# Reading an interface: a minibinder for a bacterial acetyltransferase

The target is [ribosomal protein bS18]-alanine N-acetyltransferase from Thermodesulfobacteriota.

Target sequence: MHIRQMNGGDVATVSAIEERSLSAWNRQQIRSELQRKYGIALVAVAPDGEVRAWCCGLQTGVEAELLKITVGPEVRRSGIGRALLQEFCSIAKGQGAEQIFLEVRSQNHPALRLYEQHGFLKTGRRKDYYKEPVDDAVMYVLRLNDDPE

Starting binder, 73 residues: MFDFDPARALDEEYFDRVALEYLPQIIRKGPDIPGEEYDNALRIIRYYLGLPELEGPARFRMERFLARVEALR

Backbone model:
Amino acid sequence: MHIRQMNGGDVATVSAIEERSLSAWNRQQIRSELQRKYGIALVAVAPDGEVRAWCCGLQTGVEAELLKITVGPEVRRSGIGRALLQEFCSIAKGQGAEQIFLEVRSQNHPALRLYEQHGFLKTGRRKDYYKEPVDDAVMYVLRLNDDPE
Amino acid sequence: MFDFDPARALDEEYFDRVALEYLPQIIRKGPDIPGEEYDNALRIIRYYLGLPELEGPARFRMERFLARVEALR
Repeated sequence: MHIRQMNGGDVATVSAIEERSLSAWNRQQIRSELQRKYGIALVAVAPDGEVRAWCCGLQTGVEAELLKITVGPEVRRSGIGRALLQEFCSIAKGQGAEQIFLEVRSQNHPALRLYEQHGFLKTGRRKDYYKEPVDDAVMYVLRLNDDPE
Repeated sequence: MFDFDPARALDEEYFDRVALEYLPQIIRKGPDIPGEEYDNALRIIRYYLGLPELEGPARFRMERFLARVEALR
């Protein structure tokens, strides 16, 4: 399994992965984020060459945001989500990010554990933020400097 | 100074110019920005936060800009 920058050829496969998740983005949304200025978009590729997971976000200067991270159901619990998150954070830090922000469904316990194990800290909660089904958003930040001024 | 047009506020390209280019520049300039540019940035941020159509990560981003710009004083 290796991680690389997403390209246009990945859109169809990423869209298929998304269709099996809550709050799925459609193909047009995925394509728009791939082309967005200041975007970071990554895919995880299995040894057979198949894309099995993806993530995307934005970075403007010292702040970055993880907007989406989705792992295909057949490769969940294999460490791919952790690898994508690590690479996203590494790229953002290398580009000068001091903080990374994200929001996640409060009932997505695997994602909550993933972020907290990576060092993300809860900063807030927004009631009924997500729909279909209704769920709260838990808000997190990762500080890339451990010595705040 | 950014000449903000409220009629275009929810146009995606216009919003990206405001949120991904202009407001980050204000934050990078820091406390040395002229008072009128500070006031203009606050006005723009507060206009967006008053729009119920602004949701999700875009709203959270604008909330962080508000905190960062207010801290420049």

The target's site combines strands bearing acidic residues (Glu63, Glu65, Glu103) and hydrophobic ones (Leu67, Phe101, Met139) with a loop carrying Arg36, Lys37 and Tyr38. The binder's first helix faces that loop, and its third lies against the strands.

All structures and binding outcomes here are computed predictions, not measurements. Each trial mutates the baseline, meaning the best design so far.

## Trial 1

Q: Suppose we change phenylalanine 60 to histidine and arginine 61 to phenylalanine. Is that an upgrade?

A: No, a predicted downgrade. In the baseline, binder Phe60 rests against target Glu103, Arg126, Tyr129 and Met139, while Arg61 forms a salt bridge with target Glu65. The variant has no reliable placement, perhaps because histidine is more polar and phenylalanine cannot pair with an acid.

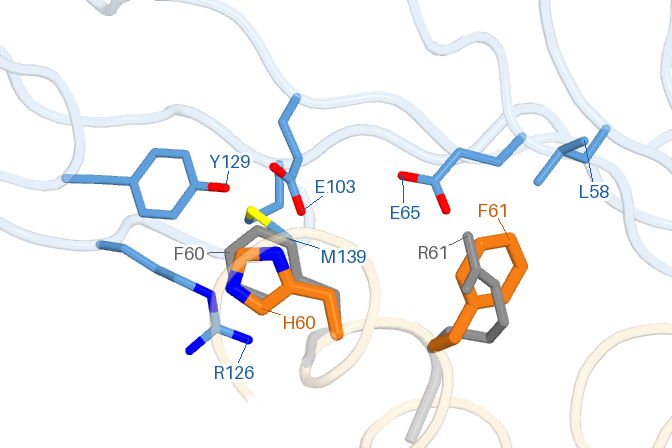
Phenylalanine 60 to histidine and arginine 61 to phenylalanine, with old side chains gray, new ones orange, and target residues, including Glu65 and Tyr129, blue. Throughout, dashed lines are the polar contacts of just the one model drawn; the description keeps to bonds found in a majority of the models.

## Trial 2

Q: How would you characterise the effect of arginine 17 to glutamate with phenylalanine 65 to tyrosine?

A: Favourable: predicted binding improves greatly. Neither original residue contacts the target steadily, nor does Glu17. Binder Tyr65 grazes target Thr60 and Glu63, while binder Arg68 gains packing against target Glu63 and a hydrogen bond to Gln99. Glutamate may suit the target's basic loop, but the contacts hardly explain so large a gain. Both mutations enter the baseline.

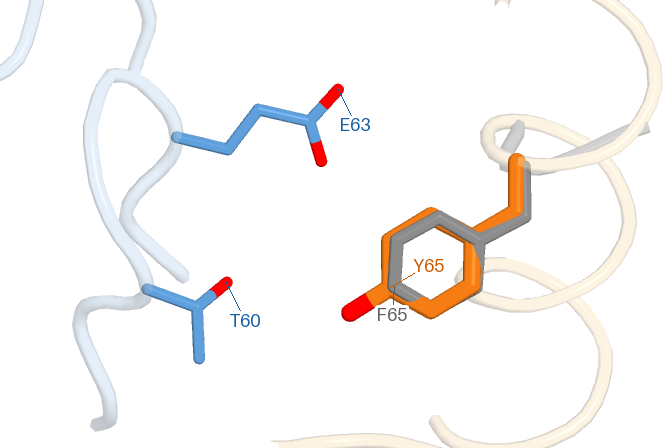
Phenylalanine 65 to tyrosine, beside target Thr60 and Glu63.

## Trial 3

Q: Is glutamate 21 to tryptophan with proline 57 to tyrosine a neutral change?

A: No, it is predicted to be highly detrimental. Binder Glu21 pairs with target Lys37 and leans on Tyr38, while binder Pro57 meets target Leu67. With two bulky aromatics, which may fit poorly, the binder's position becomes uncertain.

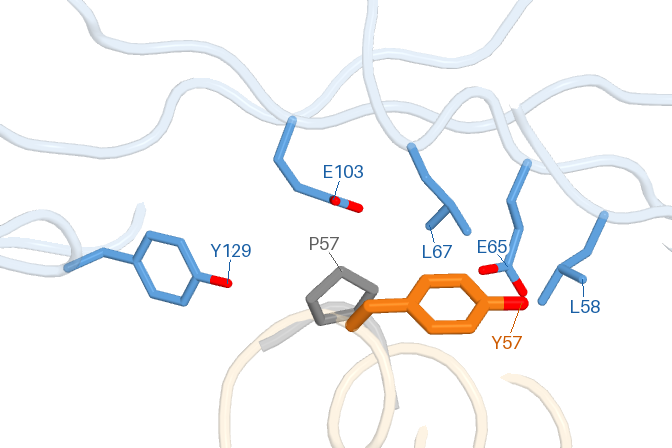
Proline 57 to tyrosine, overlaid on the baseline pose near target Leu67 and Tyr129.

## Trial 4

Q: Would changing proline 57 to arginine and phenylalanine 60 to alanine be an upgrade?

A: No, a steep predicted downgrade. Binder Arg57 keeps proline's contact with target Leu67, hydrogen-bonds to its backbone, and also reaches target Glu103 and Tyr129. Binder Ala60, however, only brushes the surface that phenylalanine covers. The added contacts probably cannot replace the ring's packing.

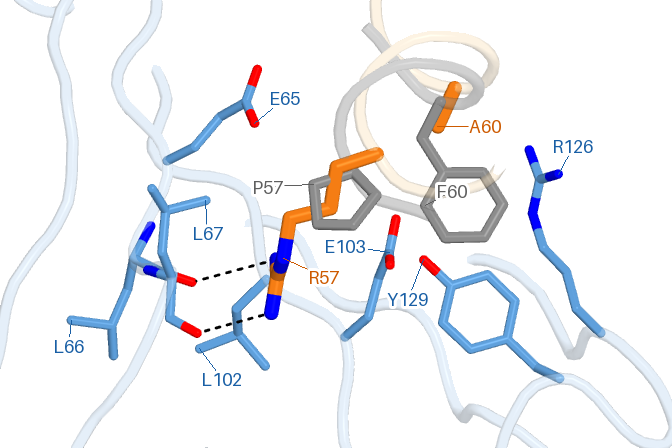
Proline 57 to arginine and phenylalanine 60 to alanine, with target Leu67, Glu103 and Tyr129.

## Trial 5

Q: What is the effect of arginine 64 to glutamine with tyrosine 65 to valine?

A: Unfavourable: modelled binding suffers badly. Binder Arg64 bridges target Glu63 and Glu65 and lies against Phe101. The variant finds no dependable binding position. Uncharged glutamine cannot form those salt bridges, a plausible cause, although losing the binder's lightly touching Tyr65 may also matter.

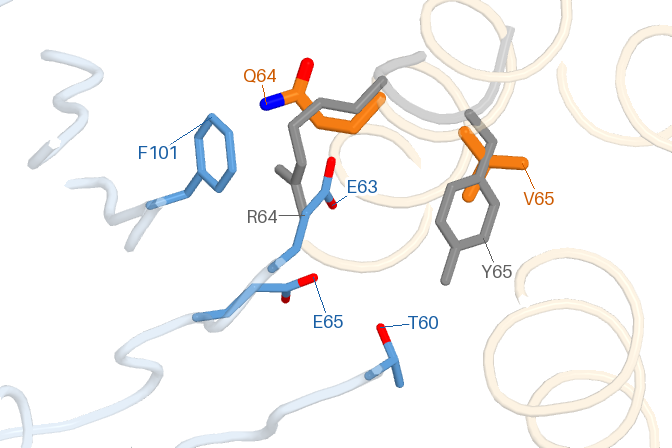
Arginine 64 to glutamine and tyrosine 65 to valine, overlaid on the baseline pose near target Glu63, Glu65 and Phe101.

## Trial 6

Q: Is proline 57 to asparagine with arginine 61 to lysine neutral for binding?

A: No, the computed harm is large. Locally, little seems amiss: binder Lys61 keeps the bridge to target Glu65, and binder Asn57 retains target Leu67 while hydrogen-bonding to Glu103. Farther along, binder Arg64 loses its bridge to target Glu63 and gains one to Glu103. Binder Arg68 loses its packing against target Glu63 and its bond to Gln99. This wider rearrangement may be the cost.

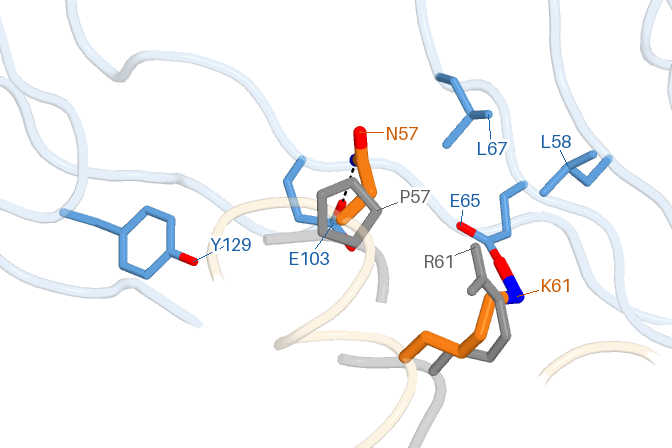
Proline 57 to asparagine and arginine 61 to lysine, with target Glu65, Leu67 and Glu103.

## Trial 7

Q: Suppose we mutate aspartate 16 to threonine and phenylalanine 60 to glutamate. An upgrade?

A: No, a major predicted downgrade, with no trustworthy placement. Threonine cannot reproduce binder Asp16's salt bridge to target Arg36. Binder Glu60 would put negative charge beside target Glu103, likely trading packing for repulsion.

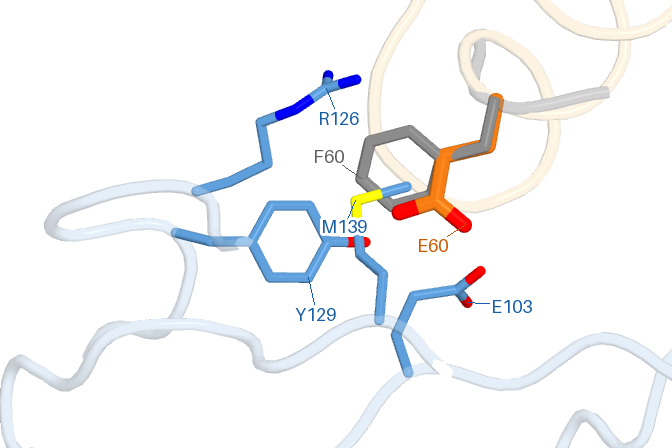
Phenylalanine 60 to glutamate, overlaid on the baseline pose near target Glu103, Arg126 and Met139.

## Trial 8

Q: How does binding respond to arginine 61 to asparagine with glutamate 63 to arginine?

A: Unfavourably: it is expected to weaken sharply. The baseline pairs binder Arg61 with target Glu65, and binder Glu63 with target Arg126. Removing one charge and reversing the other may explain why no convincing complex emerges.

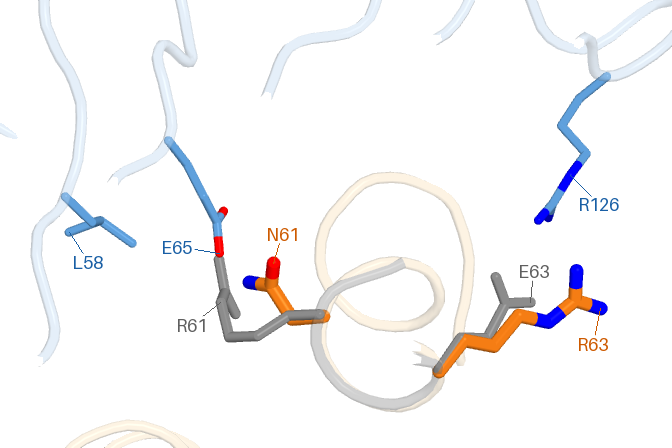
Arginine 61 to asparagine and glutamate 63 to arginine, overlaid on the baseline pose near target Glu65 and Arg126.

## Trial 9

Q: Is phenylalanine 15 to leucine with leucine 20 to alanine a neutral change?

A: No, it is predicted to be beneficial. Binder position 15 has no steady target contact either way, and Ala20 still meets target Tyr38 and Thr60. Binder Asp16 now touches target Tyr38, and binder Glu12 reaches target Arg36, though near the like-charged Glu33. Losses include binder Glu21's bridge to target Lys37 and binder Pro24's contact with target Thr60. The smaller alanine may let the helix settle differently. Both mutations carry forward.

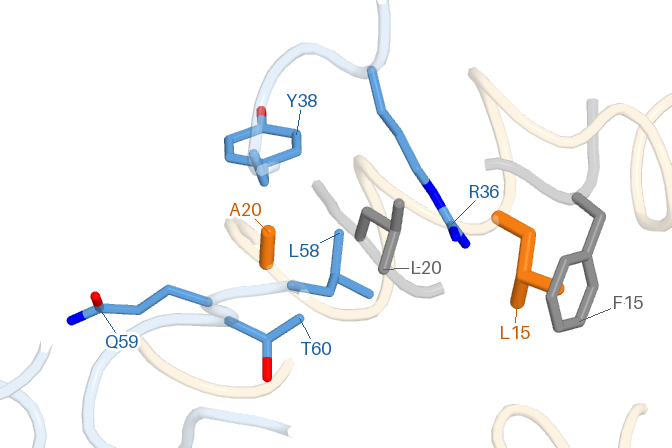
Leucine 20 to alanine and phenylalanine 15 to leucine, with target Arg36, Tyr38 and Thr60.

## Trial 10

Q: Would phenylalanine 60 to isoleucine with arginine 61 to glutamate upgrade binding?

A: No, predicted binding falls steeply, and the arrangement is unresolved. Isoleucine is hydrophobic but lacks the flat ring that lies against target Tyr129 and Met139. Binder Glu61 would probably repel target Glu65, the arginine's partner.

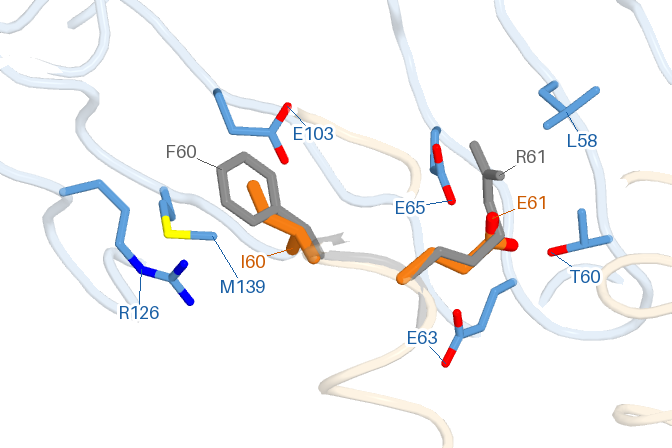
Phenylalanine 60 to isoleucine and arginine 61 to glutamate, overlaid on the baseline pose near target Glu65 and Met139.

## Trial 11

Q: How would you characterise glutamate 17 to aspartate with arginine 64 to leucine?

A: Strongly unfavourable in the prediction, with no settled placement. Binder Glu17 only skims target Tyr38, so the likelier cause is losing binder Arg64's bridges to target Glu63 and Glu65, though the mutations are not tested separately.

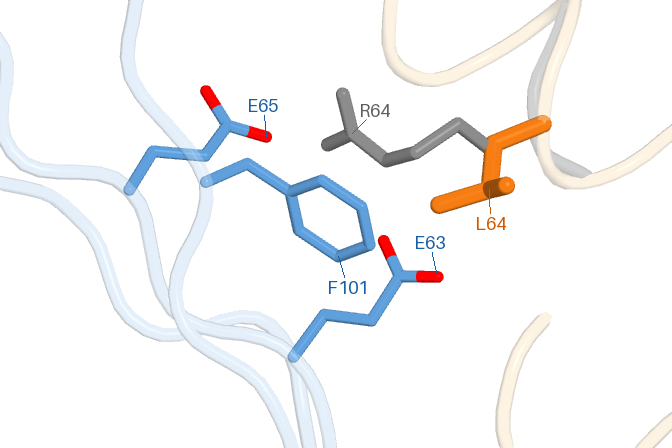
Arginine 64 to leucine, overlaid on the baseline pose near target Glu63, Glu65 and Phe101.

## Trial 12

Q: Is phenylalanine 60 to isoleucine with arginine 68 to glutamate neutral?

A: No, modelled binding is much worse, and the binder cannot be reliably positioned. Binder Arg68 pairs with target Glu63 and hydrogen-bonds to Gln99. Glutamate there would face another acid, possibly compounding the loss of the binder's Phe60 ring.

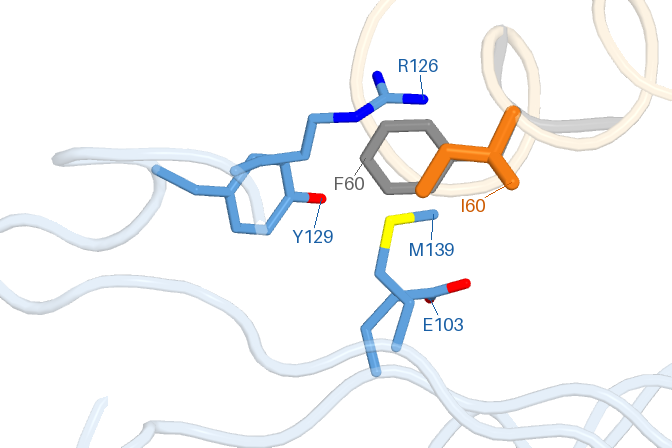
Phenylalanine 60 to isoleucine, overlaid on the baseline pose near target Arg126, Tyr129 and Met139.

## Trial 13

Q: Suppose we change glycine 35 to alanine and alanine 58 to proline. Is that an upgrade?

A: Yes, a predicted upgrade. Neither position contacts the target steadily, before or after, so contacts offer no explanation. Alanine may steady the binder's second helix, and proline may stiffen the start of its third. Both join the baseline.

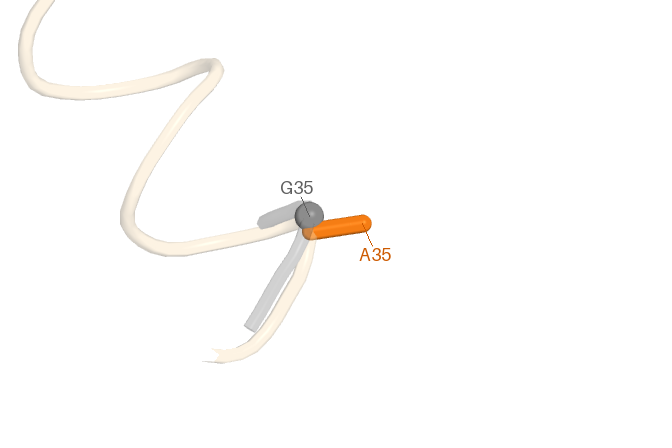
Glycine 35 to alanine, with no target residue close enough to draw.

## Trial 14

Q: What does aspartate 16 to leucine with alanine 20 to asparagine do to binding?

A: Predicted binding suffers greatly. Binder Leu16 touches target Tyr38 and Leu58 but gives up the bridge to Arg36. Binder Asn20 keeps alanine's contacts and adds a hydrogen bond to the backbone of target Gly61. The lost charge pair, the added bulk, or both may outweigh these gains.

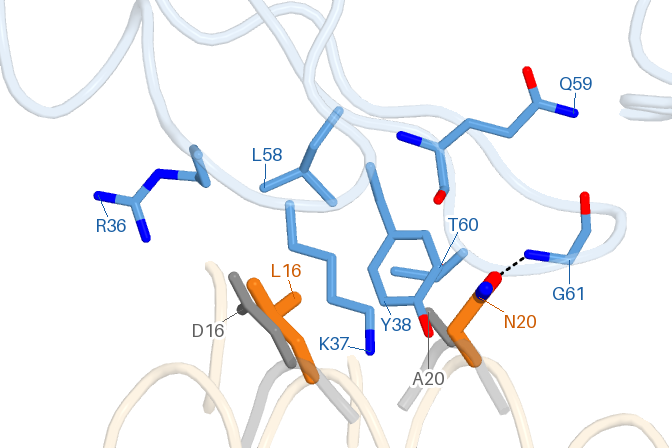
Aspartate 16 to leucine and alanine 20 to asparagine, with target Arg36, Tyr38 and Gly61.

## Trial 15

Q: Is alanine 20 to leucine with glutamate 21 to lysine a neutral change?

A: No, it is computed to be detrimental. Binder Leu20 adds contact with target Leu58, but binder Lys21 loses glutamate's hydrogen bond to target Tyr38 and scarcely reaches it. Binder Glu12 and Asp16 also lose the packing gained in trial 9, suggesting that bulk at position 20 shifts the helix.

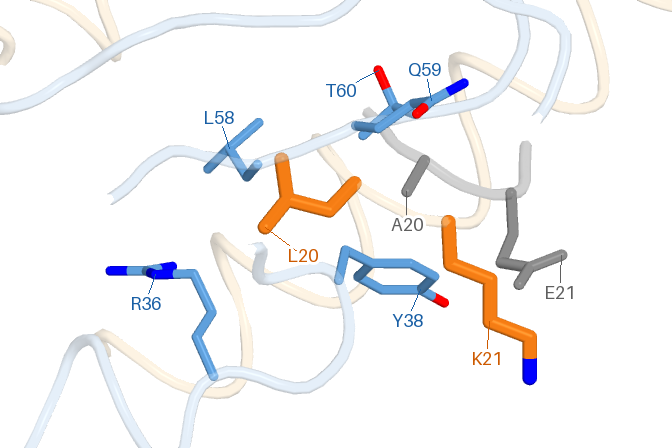
Alanine 20 to leucine and glutamate 21 to lysine, with target Tyr38, Leu58 and Thr60.

## Trial 16

Q: Would arginine 61 to tyrosine with tyrosine 65 to lysine be an upgrade?

A: No, a large predicted downgrade, leaving the placement uncertain. Binder Arg61 sits near the like-charged target Arg36 but bridges to Glu65, and binder Tyr65 hydrogen-bonds to the backbone of target Thr60. Losing these interactions probably costs more than easing the repulsion saves.

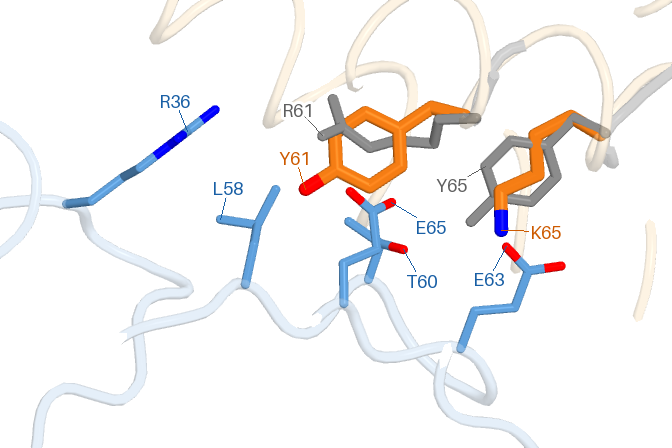
Arginine 61 to tyrosine and tyrosine 65 to lysine, overlaid on the baseline pose near target Arg36, Thr60 and Glu65.

## What this target wants

The best design comes from trial 13 and includes the mutations of trials 2 and 9. It is predicted to bind far better than the start, with a confidently modelled interface.

Final sequence: MFDFDPARALDEEYLDEVAAEYLPQIIRKGPDIPAEEYDNALRIIRYYLGLPELEGPPRFRMERYLARVEALR

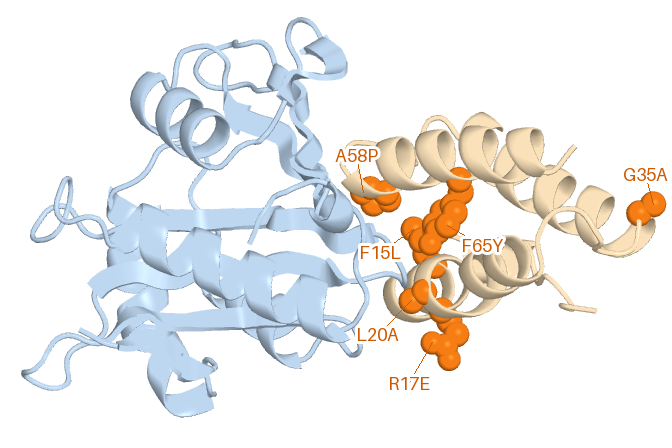
The final complex, with the target pale blue, the binder pale orange, and side chains that differ from the start as orange spheres.

Because mutations come in pairs, preferences at single positions are inferences. On the binder's third helix, the predictions favour arginines at 61, 64 and 68 facing target Glu63 and Glu65, and glutamate at 63 facing target Arg126. They also favour proline at 57, phenylalanine at 60 for broad packing, and tyrosine at 65 to bond with the target's backbone.

On the first helix, they favour acids at 12, 16, 17 and 21 around target Arg36, Lys37 and Tyr38, with binder Glu17 ultimately bridging to target Lys37, and a small residue at 20. Binder Leu15, Ala35 and Pro58 may help indirectly.

They argue against replacing the binder's Phe60 or Pro57, removing or reversing the third helix's paired charges, and assuming that an extra hydrogen bond repays lost packing or a lost salt bridge.